# Recognition of a bacterial ferredoxin by an antibody Fv

The target was a bacterial ferredoxin: MTEQKWQITVDREQCLGSGMCVGMAPEHFTLVDGRSSPIADTVAPDEFVVDAAESCPIEAIRVLAADTGEVIAPGP

The starting binder was an antibody Fv: VH: QVQLVQSGAEVKKPGASVKVSCKAFGYDFTKYYYHWVRQAPGQGLEWVGWIRPQGGITNYAQKFQGRVTMTRDTSISTAYMELSRLRSDDTAVYYCARLKFFKDGFDIWGQGTMVTVSS VL: DIQMTQSPSSVSASVGDRVTIACRASESIFNHLNWYQQRPGKAPQLLIYAASNLKSGVPSRFSGSGSGTDFTLTINSLQPEDFATYYCQQGATLRFTFGGGTKLEIK

Folding the sequences together gives this model.
Amino acid sequence: MTEQKWQITVDREQCLGSGMCVGMAPEHFTLVDGRSSPIADTVAPDEFVVDAAESCPIEAIRVLAADTGEVIAPGP
Amino acid sequence: QVQLVQSGAEVKKPGASVKVSCKAFGYDFTKYYYHWVRQAPGQGLEWVGWIRPQGGITNYAQKFQGRVTMTRDTSISTAYMELSRLRSDDTAVYYCARLKFFKDGFDIWGQGTMVTVSS
Amino acid sequence: DIQMTQSPSSVSASVGDRVTIACRASESIFNHLNWYQQRPGKAPQLLIYAASNLKSGVPSRFSGSGSGTDFTLTINSLQPEDFATYYCQQGATLRFTFGGGTKLEIK
Repeated sequence: MTEQKWQITVDREQCLGSGMCVGMAPEHFTLVDGRSSPIADTVAPDEFVVDAAESCPIEAIRVLAADTGEVIAPGP
Repeated sequence: QVQLVQSGAEVKKPGASVKVSCKAFGYDFTKYYYHWVRQAPGQGLEWVGWIRPQGGITNYAQKFQGRVTMTRDTSISTAYMELSRLRSDDTAVYYCARLKFFKDGFDIWGQGTMVTVSS
Repeated sequence: DIQMTQSPSSVSASVGDRVTIACRASESIFNHLNWYQQRPGKAPQLLIYAASNLKSGVPSRFSGSGSGTDFTLTINSLQPEDFATYYCQQGATLRFTFGGGTKLEIK
């Protein structure tokens, strides 16, 4: 019963602390010291993680397939 | 076909409440954010807020905090906006619109619902 | 919240003219700026998203440019169906805002 998993990373040095990803997907992101952080860095596939990554103005959020390292979001 | 269909026009007295519905057709309602935008007669567009159907997560414009409530019923693919303690300057057409990514624009709009508040 | 200032508030032009509409944000919105066209009695319709990308089906005479705080919508060679009101809108924060609109009228 191997499940597909995604890895979430946030570039905290580029993070603006706007709260957009926390507001859009609060089950996946929280603020730590005023900067966005994933609540869990490995999650089951969830569209709202992609929505947050695609919506970030500075593309500080990356979502990777855990098994292959393929970039799921943001897209090119 | 992909569309948003809103409930019909409403006439209300000051102090009352109004609840406008916005039903999605032709796609998975739960995959989008739903925004409400209003337009007073002869005036510009004013953003009211949004709801994410999954989890019912909302965000409202500051001027509407405490007066607006956005809800949804996923079983009928419908978003709702309720505005309370109505006053004459709430007279407007109220639009719903869908959004996938916040960097994108509103690609589908409802036809609008006229709400008239008069004594 | 981010204020969006749109100018001019109205413009009078003839078929075939080139028109430029400006939109300024009170703080950087990166490229998260959208443009809408609204004809009388109709819902707004998306023209341009992410500052410069034309929505599918929008004529190439429409173009958008800018980033940060200053943005421009340009309409080359105006057609009769282009006489409408145009709005910019920022999507860089959780709370969206619209510009005040620009009414494009036939001269």

Residues are numbered sequentially along each chain, not by an antibody convention. Binder residues are labelled heavy or light; the rest belong to the target. All structures and effects on binding were computational predictions, not measurements.

The site combined a nonpolar surface (M20, M24, F48, P57) with acidic side chains (E27, E47, D51, E54). In the starting model, heavy Y33 and heavy R52 hydrogen-bonded to the M24 backbone and leaned on F48, while heavy F102 covered M20 and M24. Salt bridges joined heavy R52 to E27, heavy K31 to E47, heavy K100 to E47 and D51, and heavy K103 to E54. Each candidate was compared with the baseline, the best design up to that point.

## 1. Light H32->R and light G91->L

With light H32->R and light G91->L, binding was predicted to be better, and this candidate became the baseline. The histidine had simply rested on P57; the arginine kept that contact and added hydrogen bonds to the backbone of S55 and C56. Light 91 only grazed M20 before and after, and heavy K100 lost its bridge to E47. The arginine's long reach toward backbone carbonyls was the likelier benefit, though the substitutions were not separated.

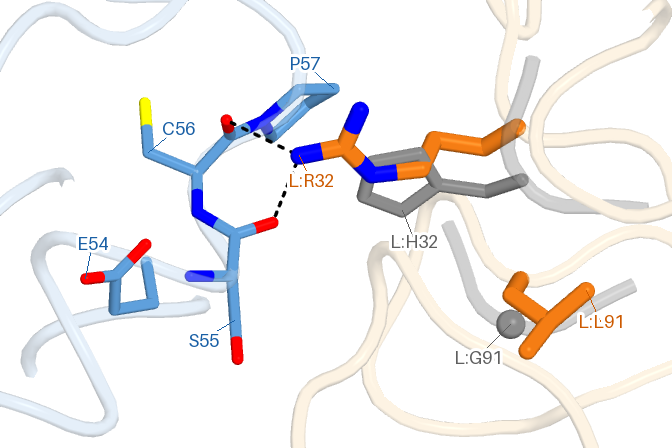
Light H32->R and light G91->L with E54, S55, C56 and P57, showing old side chains in gray, new ones in orange and target residues in blue. Dashes in these pictures mark polar contacts in a single prediction; the discussion ignores those that don't recur across predictions.

## 2. Heavy G55->T and light A92->I

The candidate with heavy G55->T and light A92->I looked like a large step backward in the prediction. The glycine had brushed F48, and the alanine M20 and P57. Branched side chains may have crowded these margins, but the new complex could not be placed reliably, so its contacts offered no explanation.

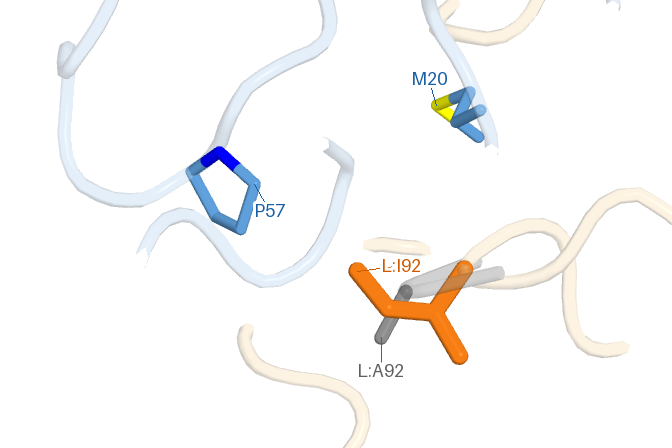
Light A92->I with target M20 and P57.

## 3. Heavy Q54->R and heavy F102->R

For heavy Q54->R with heavy F102->R, the predicted effect was reduced binding. Heavy R54 stayed against F48 and gained salt bridges to E27 and D46. Heavy R102, however, lay against E54, giving up the phenylalanine's contacts with M20, M24 and S55, including a backbone hydrogen bond. New charge pairs apparently could not compensate for uncovering the methionines.

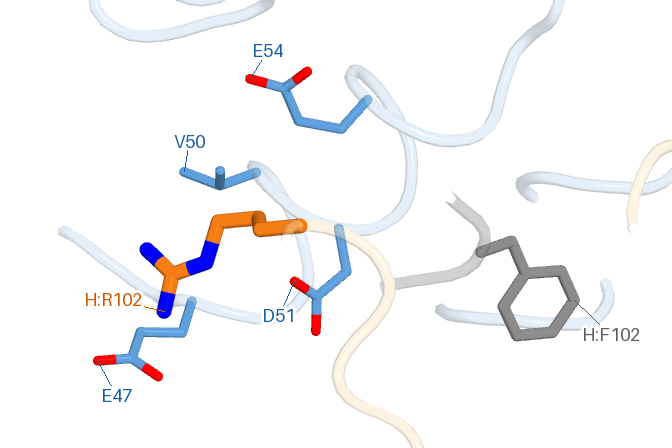
Heavy F102->R with target E47, V50, D51 and E54, the old binder overlaid on the new pose.

## 4. Heavy L99->I and heavy F101->N

Once heavy L99->I and heavy F101->N were made in CDR-H3, binding was expected to improve, and both entered the baseline. Heavy 99 had no lasting target contact in either form. The phenylalanine had spanned V50, D51 and E54, whereas the asparagine touched only D51. Meanwhile heavy K100 regained E47 and heavy Y33 settled against F48. A small polar residue may have suited this acidic helix, although an indirect effect of the isoleucine was also possible.

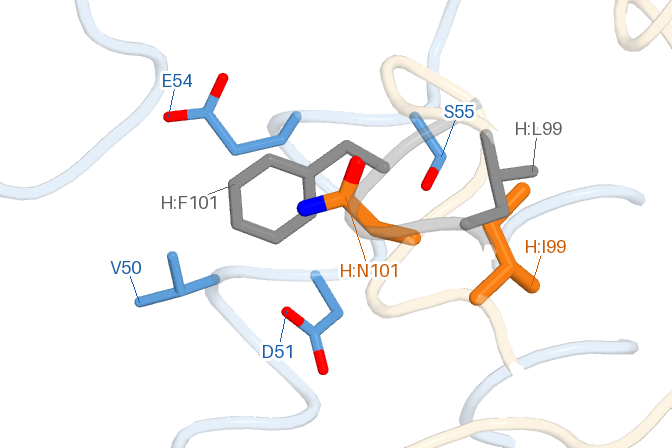
Heavy F101->N and heavy L99->I with target V50, D51, E54 and S55.

## 5. Heavy K100->R and heavy F102->W

The candidate with heavy K100->R and heavy F102->W looked about level with the baseline in the model and was not kept. The arginine preserved the bridges to E47 and D51, the tryptophan preserved the contacts with M20, M24 and S55, and heavy N101 gained a hydrogen bond to D51. These conservative substitutions could have been individually neutral or could have offset each other.

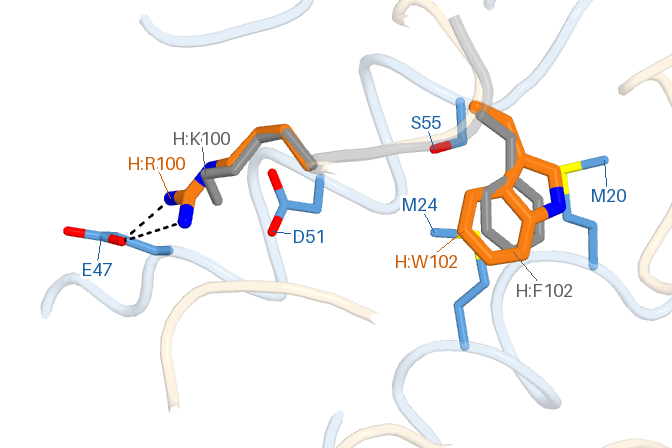
Heavy F102->W and heavy K100->R with target M20, M24, E47, D51 and S55.

## 6. Heavy Q54->L and heavy K100->Y

For heavy Q54->L with heavy K100->Y, the prediction was sharply reduced binding. The leucine met F48 as the glutamine had. The tyrosine found no stable partner in place of the lysine's bridges to E47 and D51, and heavy Y33 slipped off F48. Removing a positive charge from this acidic patch was the most plausible cause.

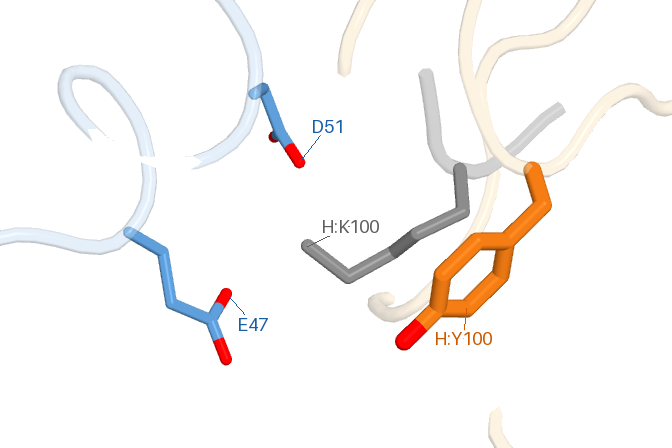
Heavy K100->Y with target E47 and D51.

## 7. Heavy Q54->D and light L91->S

With heavy Q54->D and light L91->S, binding was expected to be comparable, so the baseline stood. The aspartate still lay on F48, though near the like charge of E27, and the serine skimmed M20 just as the leucine had. Heavy Y33 traded its M24 hydrogen bond and F48 contact for D51, and heavy K100 lost E47. The even result suggested that leucine was not essential at light 91.

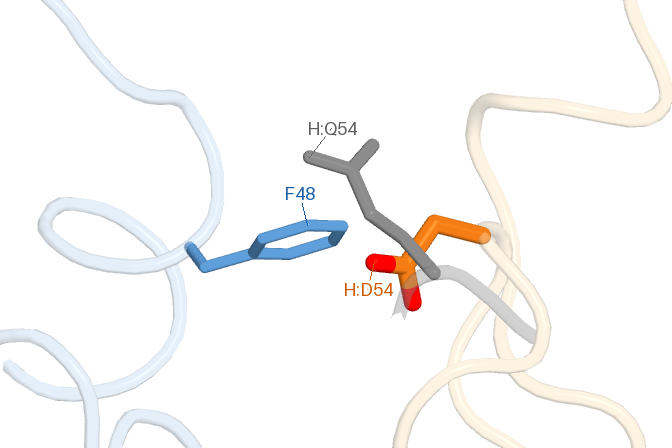
Heavy Q54->D with target F48.

## 8. Heavy Y33->H and heavy R52->F

The candidate with heavy Y33->H and heavy R52->F looked like a major setback when modelled. The histidine retained only contact with M24, and the phenylalanine only contact with F48. Their predecessors' hydrogen bonds to the M24 backbone disappeared, as did the E27 salt bridge, and light R32 lost its bond to S55. Ring packing alone seemed a poor replacement for these polar anchors.

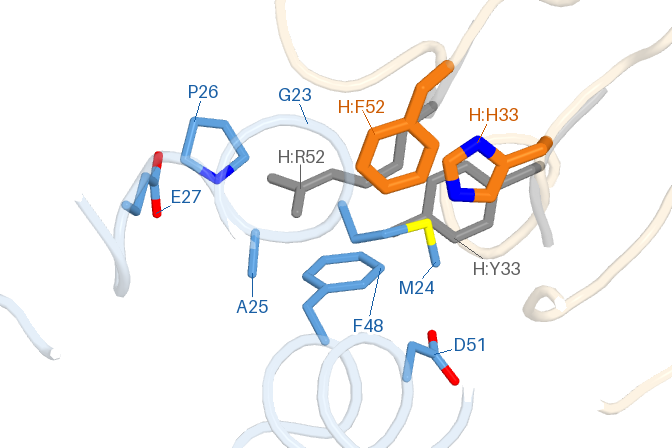
Heavy R52->F and heavy Y33->H with target G23 through E27, F48 and D51.

## 9. Heavy T30->K and heavy R52->E

For heavy T30->K with heavy R52->E, the computed effect was much weaker binding. Heavy 30 remained at the fringe of F48. The glutamate kept the arginine's contact with F48 but lost its links to M24 and E27. That was probably the main cost, since a carboxylate can neither donate a hydrogen bond to a carbonyl nor form a salt bridge with another acid.

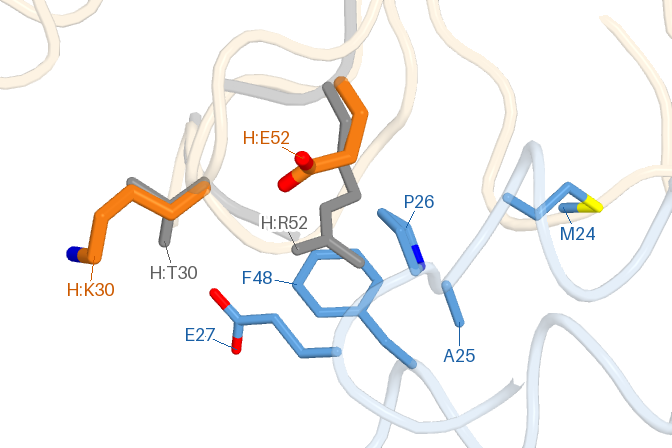
Heavy R52->E and heavy T30->K with target M24 through E27 and F48.

## 10. Light R95->H

With light R95->H, binding was predicted to be much the same, and the substitution was not carried forward. Neither side chain at this CDR-L3 position engaged the target consistently, which probably explained the tolerance.

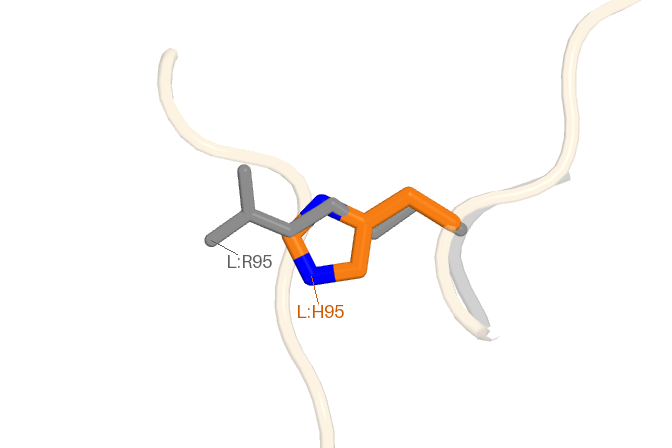
Light R95->H, with no target residue near enough to be drawn.

## 11. Heavy R52->Q and heavy K100->R

The candidate with heavy R52->Q and heavy K100->R looked far poorer in the prediction. The glutamine scarcely reached M24 and F48, losing the backbone hydrogen bond and the E27 bridge. Heavy R100 paired with E47 but no longer with D51. Because heavy R100 had been tolerated in candidate 5, suspicion fell mainly on the shorter, neutral residue at heavy 52.

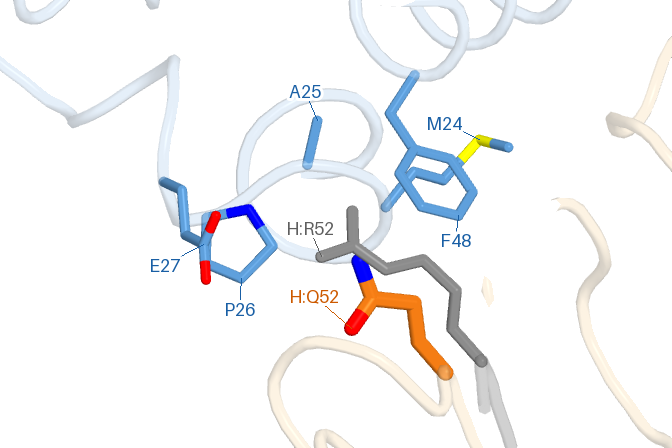
Heavy R52->Q with target M24 through E27 and F48.

## 12. Light R32->D

For light R32->D alone, the prediction was a large loss of binding. In this baseline the arginine hydrogen-bonded to the backbone of E54, S55 and C56 and lay against P57; the aspartate merely brushed P57. Carbonyls exposed at the end of a helix favor a positive hydrogen-bond donor, so a short acid was presumably mismatched in both reach and charge.

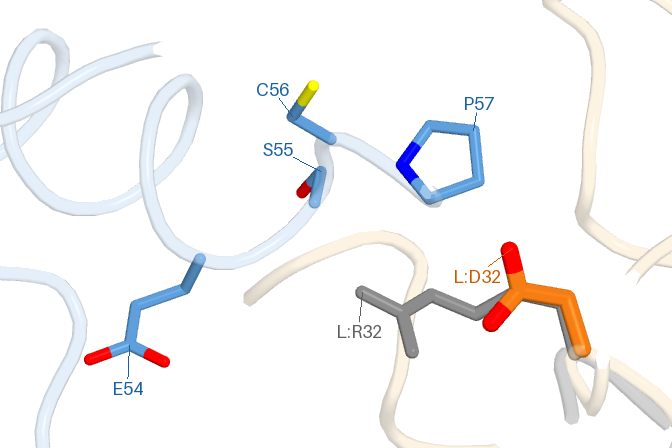
Light R32->D with target E54, S55, C56 and P57.

## 13. Heavy R52->S

With heavy R52->S, binding was expected to be poorer. The serine retained none of the arginine's interactions with M24, E27 or F48, and heavy Y33 also left F48. This single substitution isolated the arginine's value. New contacts, from heavy P53 to F48 and from heavy K100 and heavy N101 to D51, may have cushioned the loss.

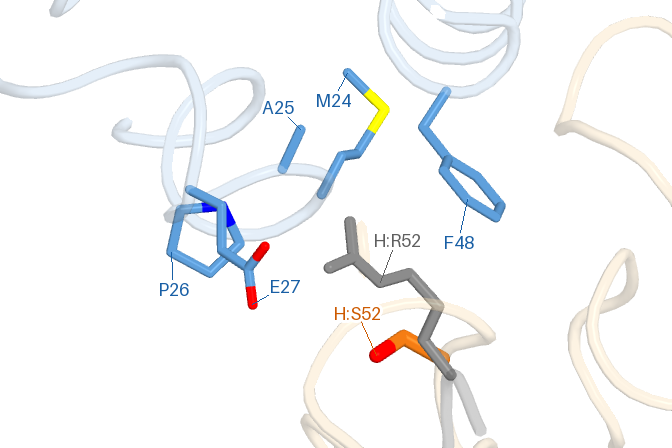
Heavy R52->S with target M24 through E27 and F48.

## 14. Heavy N101->F and light R32->H

The candidate with heavy N101->F and light R32->H, both returns to starting residues, looked like a step backward in the model. The phenylalanine again spread from D51 onto V50 and E54, while the histidine kept P57 but lost the arginine's backbone hydrogen bonds. Broader packing apparently did not repay the lost polar interactions, though the share of each reversion was unresolved.

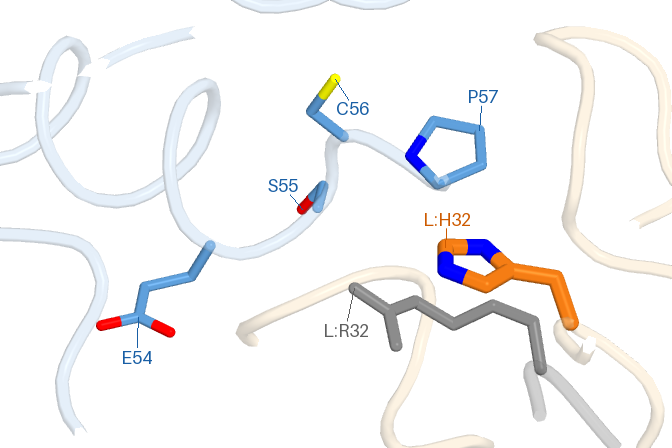
Light R32->H with target E54, S55, C56 and P57.

## 15. Heavy Y33->N

For heavy Y33->N, the computed effect was greatly reduced binding. The tyrosine had set its ring against M24 and F48 while hydrogen-bonding to the M24 backbone. The asparagine hardly reached M24, and a new contact there from heavy W50 did not rescue the candidate. The position seemed to need both a broad ring and a far-reaching donor.

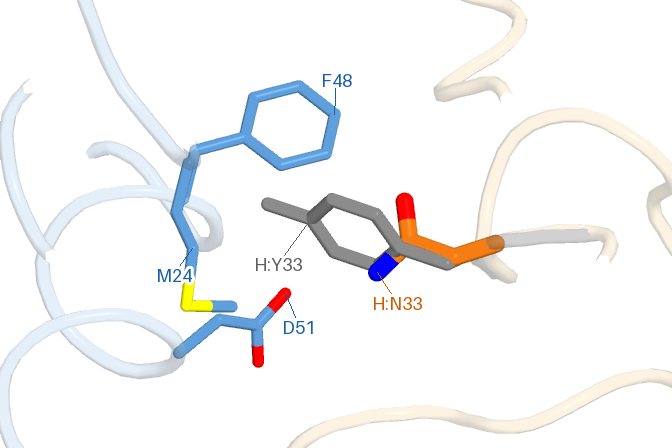
Heavy Y33->N with target M24, F48 and D51.

## 16. Heavy F102->W

With heavy F102->W alone, binding was predicted to be better, and the candidate became the baseline. Like the phenylalanine, the tryptophan lay on M20, M24 and S55 and kept the backbone hydrogen bond to S55; heavy N101 also gained a hydrogen bond to D51. The larger ring may have covered the methionines more fully. By comparison, heavy K100->R appeared to have cancelled this benefit in candidate 5.

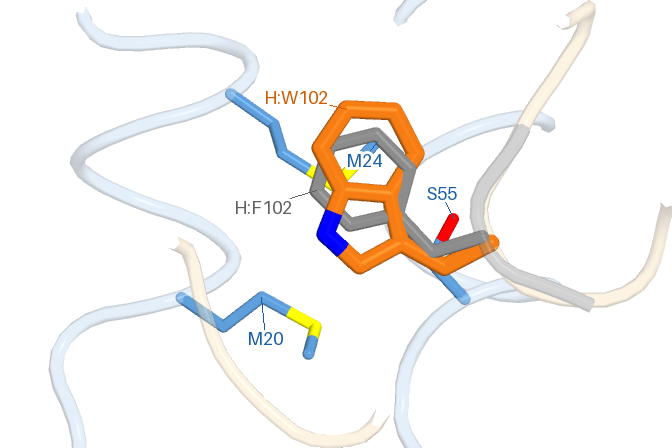
Heavy F102->W with target M20, M24 and S55.

## The resulting design and the target's preferences

The best design overall was candidate 16: VH: QVQLVQSGAEVKKPGASVKVSCKAFGYDFTKYYYHWVRQAPGQGLEWVGWIRPQGGITNYAQKFQGRVTMTRDTSISTAYMELSRLRSDDTAVYYCARIKNWKDGFDIWGQGTMVTVSS VL: DIQMTQSPSSVSASVGDRVTIACRASESIFNRLNWYQQRPGKAPQLLIYAASNLKSGVPSRFSGSGSGTDFTLTINSLQPEDFATYYCQQLATLRFTFGGGTKLEIK

It carried light H32->R, light G91->L, heavy L99->I, heavy F101->N and heavy F102->W. Its interface was modelled with confidence, and its predicted binding was far better than that of the starting Fv.

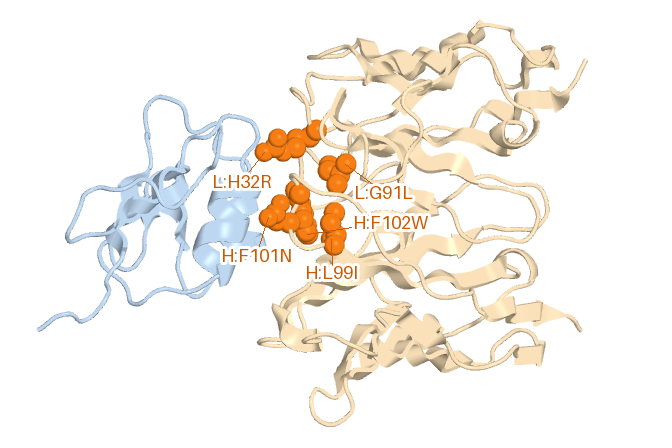
The whole final complex, with the target pale blue, the binder pale orange and side chains that differ from the start as orange spheres.

The predictions favored long hydrogen-bond donors directed at the target's exposed backbone: tyrosine at heavy 33 and arginine at heavy 52 for M24, and arginine at light 32 for E54 through C56. They also favored positive charge at particular acids, with heavy R52 at E27 and lysine, apparently in preference to arginine, at heavy 100 between E47 and D51. Over M20 and M24 they preferred a large aromatic residue at heavy 102, with tryptophan the best tried. Beside D51 they favored asparagine at heavy 101, introduced together with isoleucine at heavy 99.

Heavy 54, light 91 and light 95 appeared more forgiving. The predictions argued against replacing heavy R52, shortening heavy Y33 or placing an acid at light 32. On the less direct evidence of paired substitutions, they also disfavored removing the charge at heavy 100, adding one at heavy 102, and enlarging heavy G55 and light A92 together.